How can a nanobody cover a patch of hydrocarbon side chains while satisfying the charged and polar groups scattered through it? That is the problem at this site on a DUF6706 family protein from Sphingobacterium, where helices and loops place leucines and isoleucines beside lysine, arginine and aspartate.

Target sequence: MIIREALKAKVSIPAKQNTIDLILTENGLVPENEYNPADETARRNMDLSQAGLILWICTNPKSVKELDYQITQQDITDLLNLRAGILRRWGVNDEFADEGPTIEIISELW

Starting nanobody: EVQLVESGGGLVQAGGSLRLSCVASGITFSLNNMAWYRQPPGNERDWVATIYVSFPGYADSVKGRFTVSRDNAKNTLYLQMNSLEPEDTATYYCWDDFNYIWGQGTLVTVSS

Predicted starting complex, target first:
Amino acid sequence: MIIREALKAKVSIPAKQNTIDLILTENGLVPENEYNPADETARRNMDLSQAGLILWICTNPKSVKELDYQITQQDITDLLNLRAGILRRWGVNDEFADEGPTIEIISELW
Amino acid sequence: EVQLVESGGGLVQAGGSLRLSCVASGITFSLNNMAWYRQPPGNERDWVATIYVSFPGYADSVKGRFTVSRDNAKNTLYLQMNSLEPEDTATYYCWDDFNYIWGQGTLVTVSS
């Protein structure tokens, strides 16, 4: 399975291919390459791509609504909690890593 | 630690139906994203379906025939398989994508 298809299989919320490819590239992955989950670096970069795609989905309500997709406040909470768990696994921190404050700020966009 | 136990596999005629279950122990499903994979005899493991938070996703080969669902109160993931075809013959595995844990698998055999 190529890396682009692996990310789409992991995150079952639709996004445009350009968005998926940009997020993968930002995380050091080549979308057309074969995904090797036995490679820890590939797994880390795929996990961080998943986290990036979660954040993009949650912070772009207009783009998500254009795809005719409904995301509830509870979904936002659960998605951002999942993202925070992924980031903690790899010891990664960003300005959106804190669950509670991040959930409140982002939920206001919806 | 998380353990995954699949059940519900067996022999079924083409056109038939089966429901697979995957019972998780250790931590609640509310923190996990879960998937079904299958490994046909002599082949690599293929993605079948994902439930991501509340959002199901399917491989093209199973769309409209398979339905993934979850019961958080029972810590159980389900795969409803309808209109089964011989090419659906495989060992079906539950996958916890957050914890990187496979179940032991349940064999589904679809006869012509």

Numbering runs sequentially along each chain rather than following an antibody scheme, and every substitution is in the binder. All structures, and all gains, losses and ties, are computed estimates rather than measurements.

## Variant 1

Q: Binder N33 in CDR1 hydrogen-bonds to target Q50 and touches L82. In CDR2, Y52 contacts target K10, V11, Q50, I54, L79 and L82, while F55 lies against I13, Y69, I71 and D75. What does N33Q+Y52I+F55L do?

A: It comes out ahead in the prediction and becomes the running best. Q33 hydrogen-bonds to the target's K10 backbone, I52 meets V11, I13, L79 and L82, and L55 keeps phenylalanine's packing partners. Aliphatic side chains may fit this greasy patch better, though no single substitution can be credited.

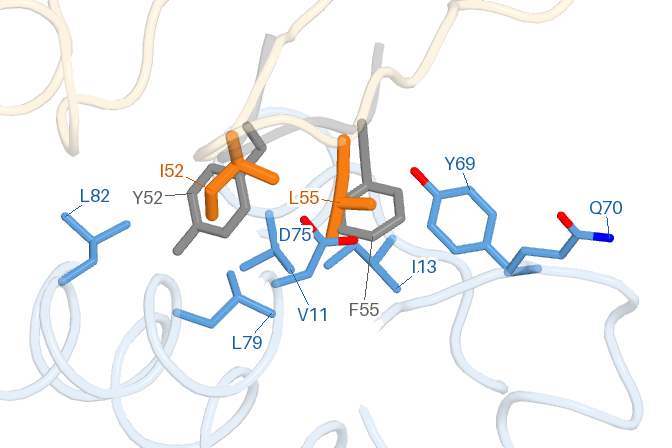
Y52I+F55L near target V11, I13, Y69 and L79, with old side chains gray, new ones orange and target residues blue. Dashes in these pictures mark polar contacts in a single prediction; a bond that most other predictions lack is treated as absent in the text.

## Variant 2

Q: Binder L55 rests on target I13, Y69, I71 and D75. How does L55V fare?

A: Predicted binding is weaker, so leucine stays. Valine gains a backbone hydrogen bond to target S12 but loses I71 and D75, probably because it is too short.

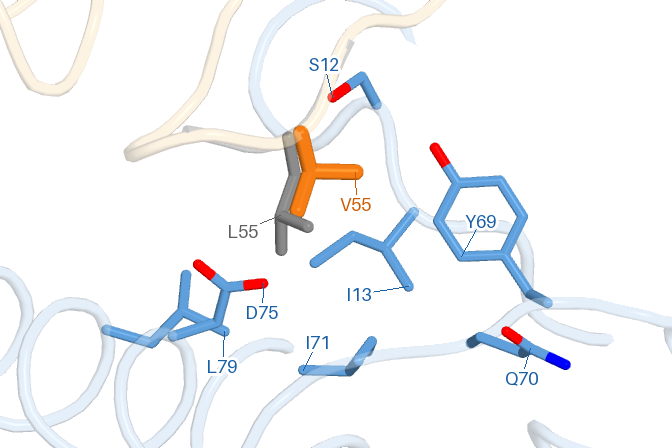
L55V beside target S12, I13, Y69 and I71.

## Variant 3

Q: Next to binder L55, G57 grazes target S12 and Y69; in CDR3, D97 forms a salt bridge with target K10. What follows from L55R+G57T+D97H?

A: This variant is far less likely to bind, by the model, and has no reliable pose. Placing charge in a hydrophobic patch, crowding position 57 or removing the salt bridge could each contribute.

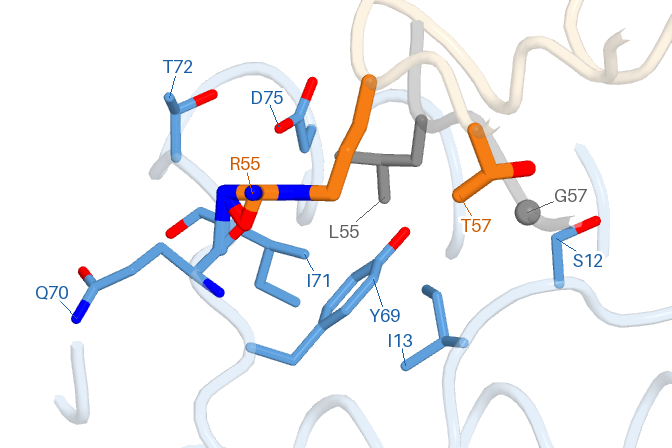
L55R+G57T near target S12, I13, Y69 and I71.

## Variant 4

Q: Binder Q33 touches target K10 and hydrogen-bonds to its backbone. What is the effect of Q33D?

A: The modelled interface improves, and D33 is carried forward. Like the original asparagine, it hydrogen-bonds to target Q50 and touches L82. Its negative charge may also suit nearby K10, although no salt bridge appears.

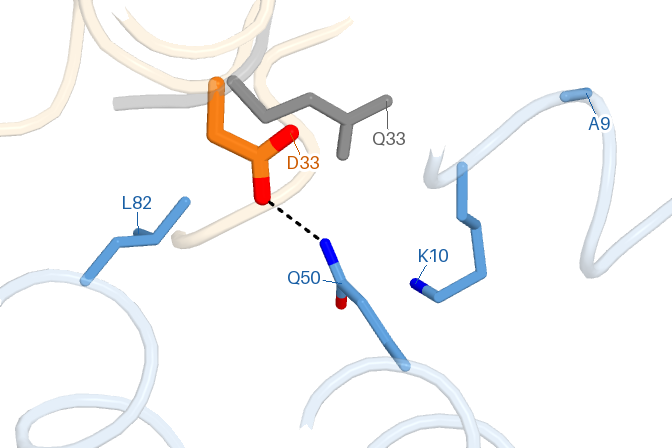
Q33D among target A9, K10, Q50 and L82.

## Variant 5

Q: Binder I52 now sits against target I13, I54, L79 and L82. How does I52W compare?

A: It falls behind in the prediction and is dropped. Tryptophan adds target V11, S12 and I57 but gives up L82, while binder L55 loses target I71. The bulky ring seems to displace its neighbours.

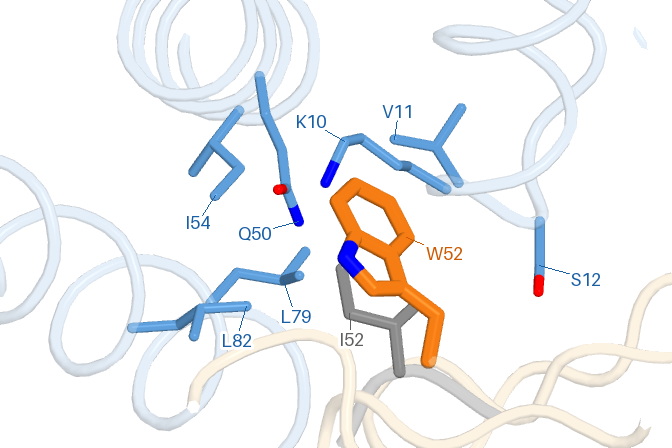
I52W near target V11, S12, I54, L79 and L82.

## Variant 6

Q: In CDR2, binder T50 hydrogen-bonds to the target's A9 backbone and touches S12, and V53 contacts target D78 and L79. CDR3's N99 only brushes target R89. What happens with T50H+V53H+N99A?

A: Predicted binding is much weaker, with no dependable placement. The histidines may be too large for sites held by small branched residues, but their effects cannot be separated from that of N99A.

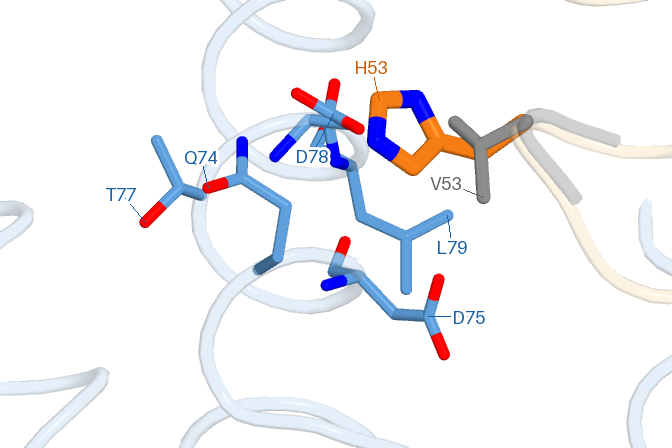
V53H, laid onto the earlier design's pose, near target D75, D78 and L79.

## Variant 7

Q: Binder D33 bonds to target Q50, L55 covers the I13 patch, and D97 pairs with K10. Where does D33M+L55I+D97Y land?

A: It lands far behind in the prediction. M33 packs against target Q50, L82 and I86 without the hydrogen bond, I55 retains I13, Y69 and I71, and Y97 trades the salt bridge for a bond to the A9 backbone. Losing both acids near target K10 is a plausible cause, though neither loss is isolated.

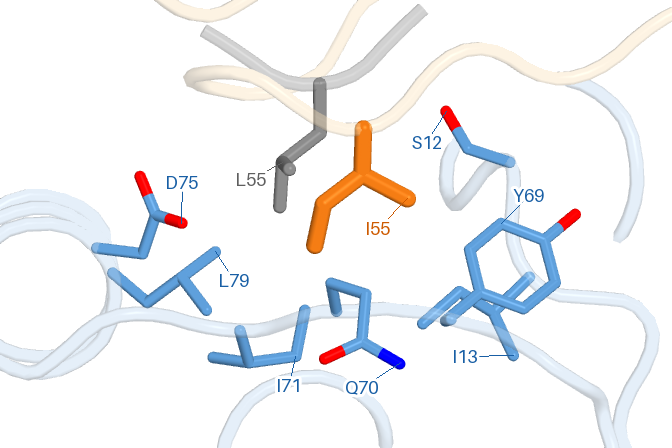
L55I beside target S12, I13, Y69 and I71.

## Variant 8

Q: Binder D33 contacts target Q50 and L82. What does D33K do by itself?

A: It is predicted to destabilize the complex greatly. Lysine still hydrogen-bonds to target Q50 and adds packing on I86, but brings positive charge close to K10. Repulsion probably outweighs the added contact.

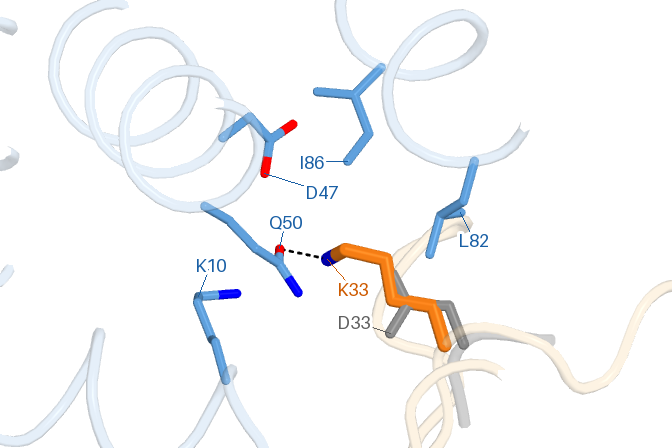
D33K near target K10, Q50, L82 and I86.

## Variant 9

Q: Binder D33 bonds to target Q50, and CDR2's P56 to Y69 through the backbone. F98 in CDR3 lies on target L82, G85 and I86, its backbone bonding to R89. What about D33R+P56F+F98Y?

A: The modelled interface deteriorates sharply, leaving no trustworthy pose. Arginine may repel target K10 as lysine seems to, but replacing the rigid proline or adding a hydroxyl could also matter.

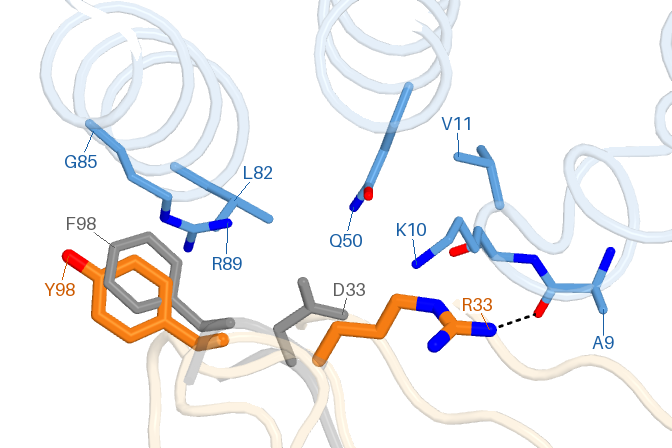
D33R+F98Y near target K10, Q50, L82 and R89.

## Variant 10

Q: Binder F29 in CDR1 has no consistent contact with the target. How does F29L fare?

A: Predicted binding is stronger, making this the running best. L29 has no steady contact either. Binder L55 gains target L79 and a backbone bond to S12, while I52 loses target I13 and L82. These shifts do not clearly explain the gain, which may be indirect.

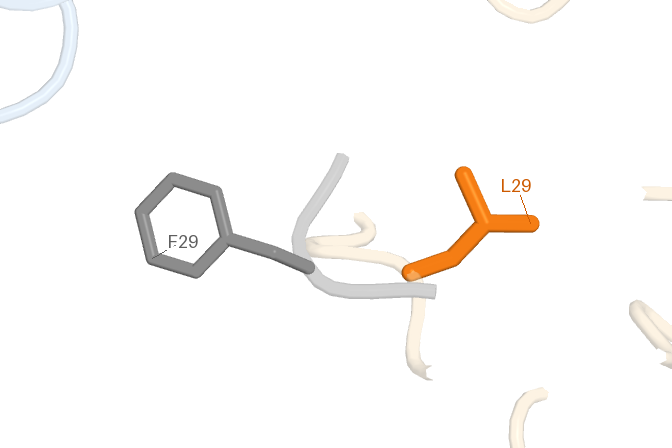
F29L, with no target residue close enough to be drawn.

## Variant 11

Q: Binder L55 now packs against target I13, Y69, I71 and L79, with a backbone bond to S12. What results from L55S?

A: The model rates it far less likely to bind. Serine keeps only target I13 and Y69. As with valine, the short side chain apparently underfills the patch, and its polarity may add to the cost.

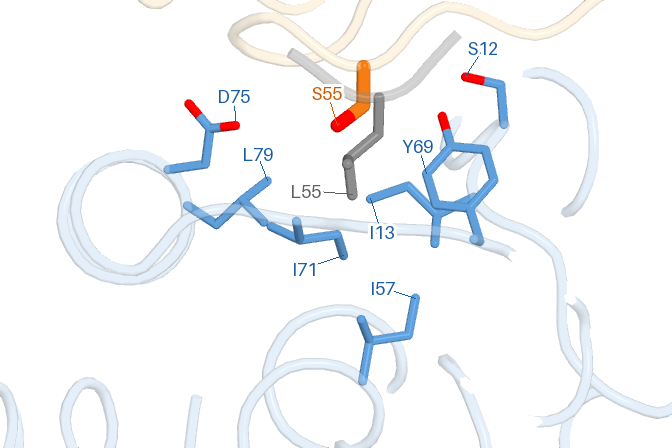
L55S near target I13, Y69, I71 and L79.

## Variant 12

Q: Binder S30 in CDR1 makes no lasting target contact. What does S30G do?

A: It comes out well behind in the prediction. Glycine also lacks steady contact, while binder D33 loses target L82, L55 loses target Y69, and other contacts form. The cause is unclear, though glycine may loosen the loop.

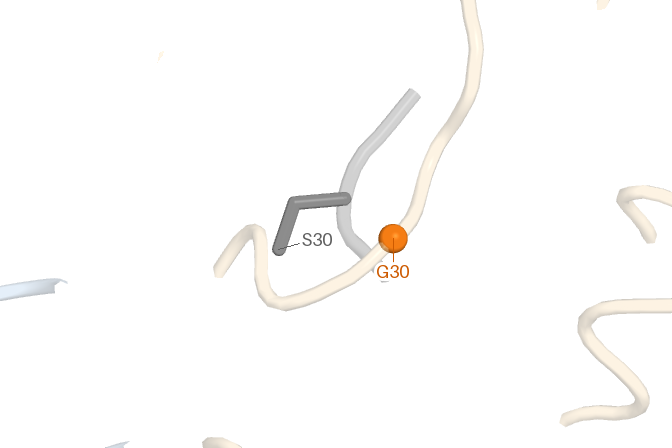
S30G, with no target residue near enough to show.

## Variant 13

Q: Binder L55 and F98 cover the target's I13 and L82 patches, while CDR3's Y100 touches target R43 and hydrogen-bonds to D47. How does L55R+F98G+Y100R compare?

A: Predicted binding is far weaker, and no credible pose emerges. Two hydrophobic side chains disappear and an arginine may face target R43, so several causes are possible.

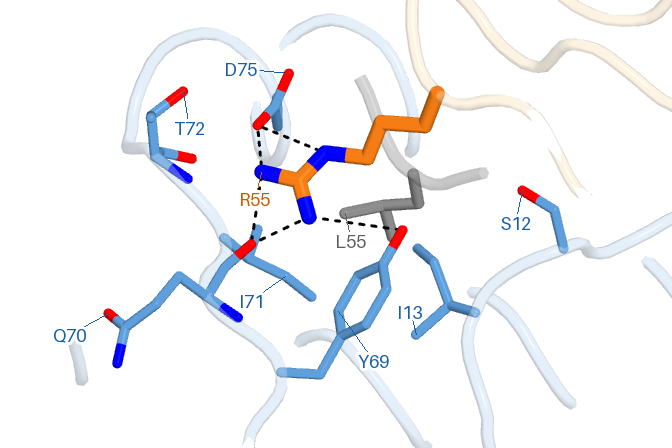
L55R near target I13, Y69, I71 and D75.

## Variant 14

Q: With binder L55 on target I13, F98 on L82 and Y100 on R43, what does L55R+F98W+Y100D give?

A: The modelled interface deteriorates badly and cannot be placed reliably. Aspartate could attract target R43 but repel D47. Every variant containing L55R fares poorly, yet none tests it alone.

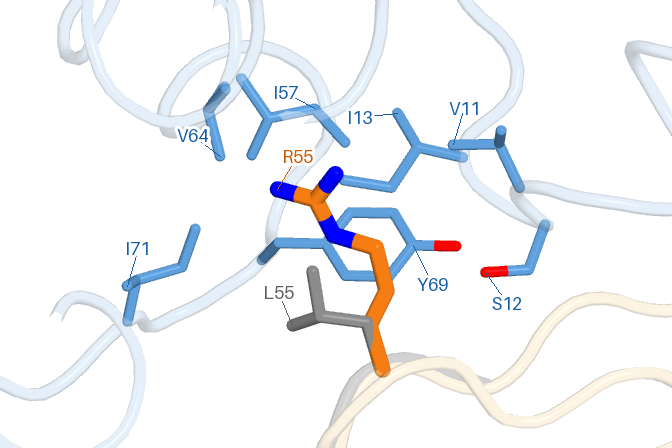
L55R, laid onto the earlier design's pose, near target S12, I13, Y69 and I71.

## Variant 15

Q: Binder G57 only skims target S12 and Y69. What is the effect of G57N?

A: It is predicted to destabilize the complex markedly. Asparagine touches target S12 and hydrogen-bonds to the V11 backbone, but binder L55 loses target Y69 and L79. Glycine's small size or backbone freedom may help CDR2 sit properly.

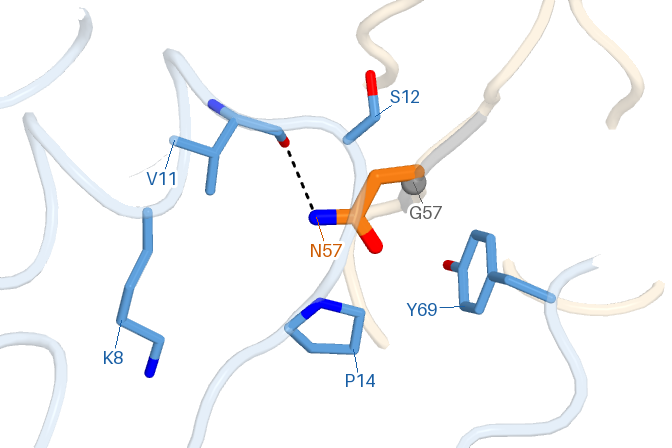
G57N near target V11, S12 and Y69.

## Variant 16

Q: Binder G57 lies near target S12, F98 on L82, G85 and I86, and Y100 against R43 and D47. How does G57Q+F98V+Y100W fare?

A: It trails far behind in the prediction, without a convincing pose. Glutamine may disturb CDR2 as asparagine appears to, and valine offers less packing surface, but the three effects cannot be untangled.

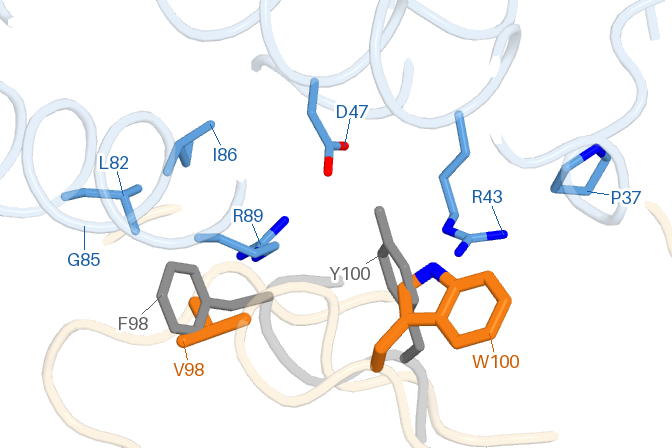
Y100W+F98V near target R43, D47, L82 and I86.

## The overall best

The best design is variant 10, which carries F29L+N33D+Y52I+F55L relative to the start. It is far ahead of the start in the prediction, with a confidently modelled interface.

Final nanobody: EVQLVESGGGLVQAGGSLRLSCVASGITLSLNDMAWYRQPPGNERDWVATIIVSLPGYADSVKGRFTVSRDNAKNTLYLQMNSLEPEDTATYYCWDDFNYIWGQGTLVTVSS

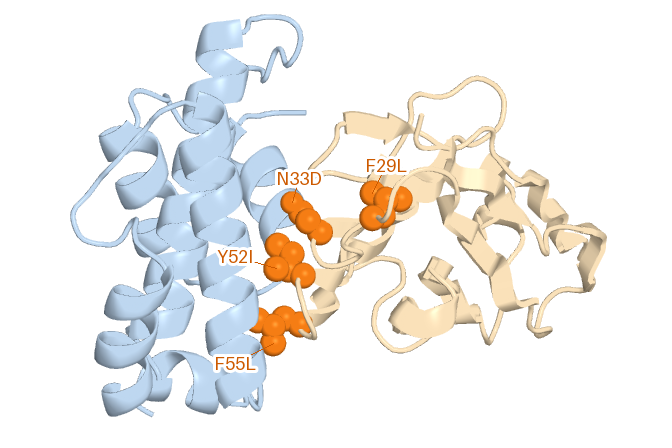
The final complex, with the target pale blue, the binder pale orange and side chains that differ from the start as orange spheres.

## What this target wants

The predictions favor aliphatic packing from CDR2: leucine at binder position 55 against target I13, Y69, I71 and L79, and isoleucine at 52 against V11. At 33 they favor aspartate, which hydrogen-bonds to target Q50. Leucine is preferred to phenylalanine at 29, away from the interface.

Binder D97 pairs with target K10, F98 covers L82, G85 and I86, and Y100 meets R43 and D47. T50, V53, S54 and P56 add contacts with target A9, L79, D75 and Y69 respectively. None of these is changed alone, so the case for keeping them rests mainly on their modelled contacts.

The predictions argue against positive charge at binder position 33, short side chains at 55, tryptophan at 52, glycine at 30 and replacing the glycine at 57. A new contact seems to count for little when it brings like charges together or unseats the packing of CDR2.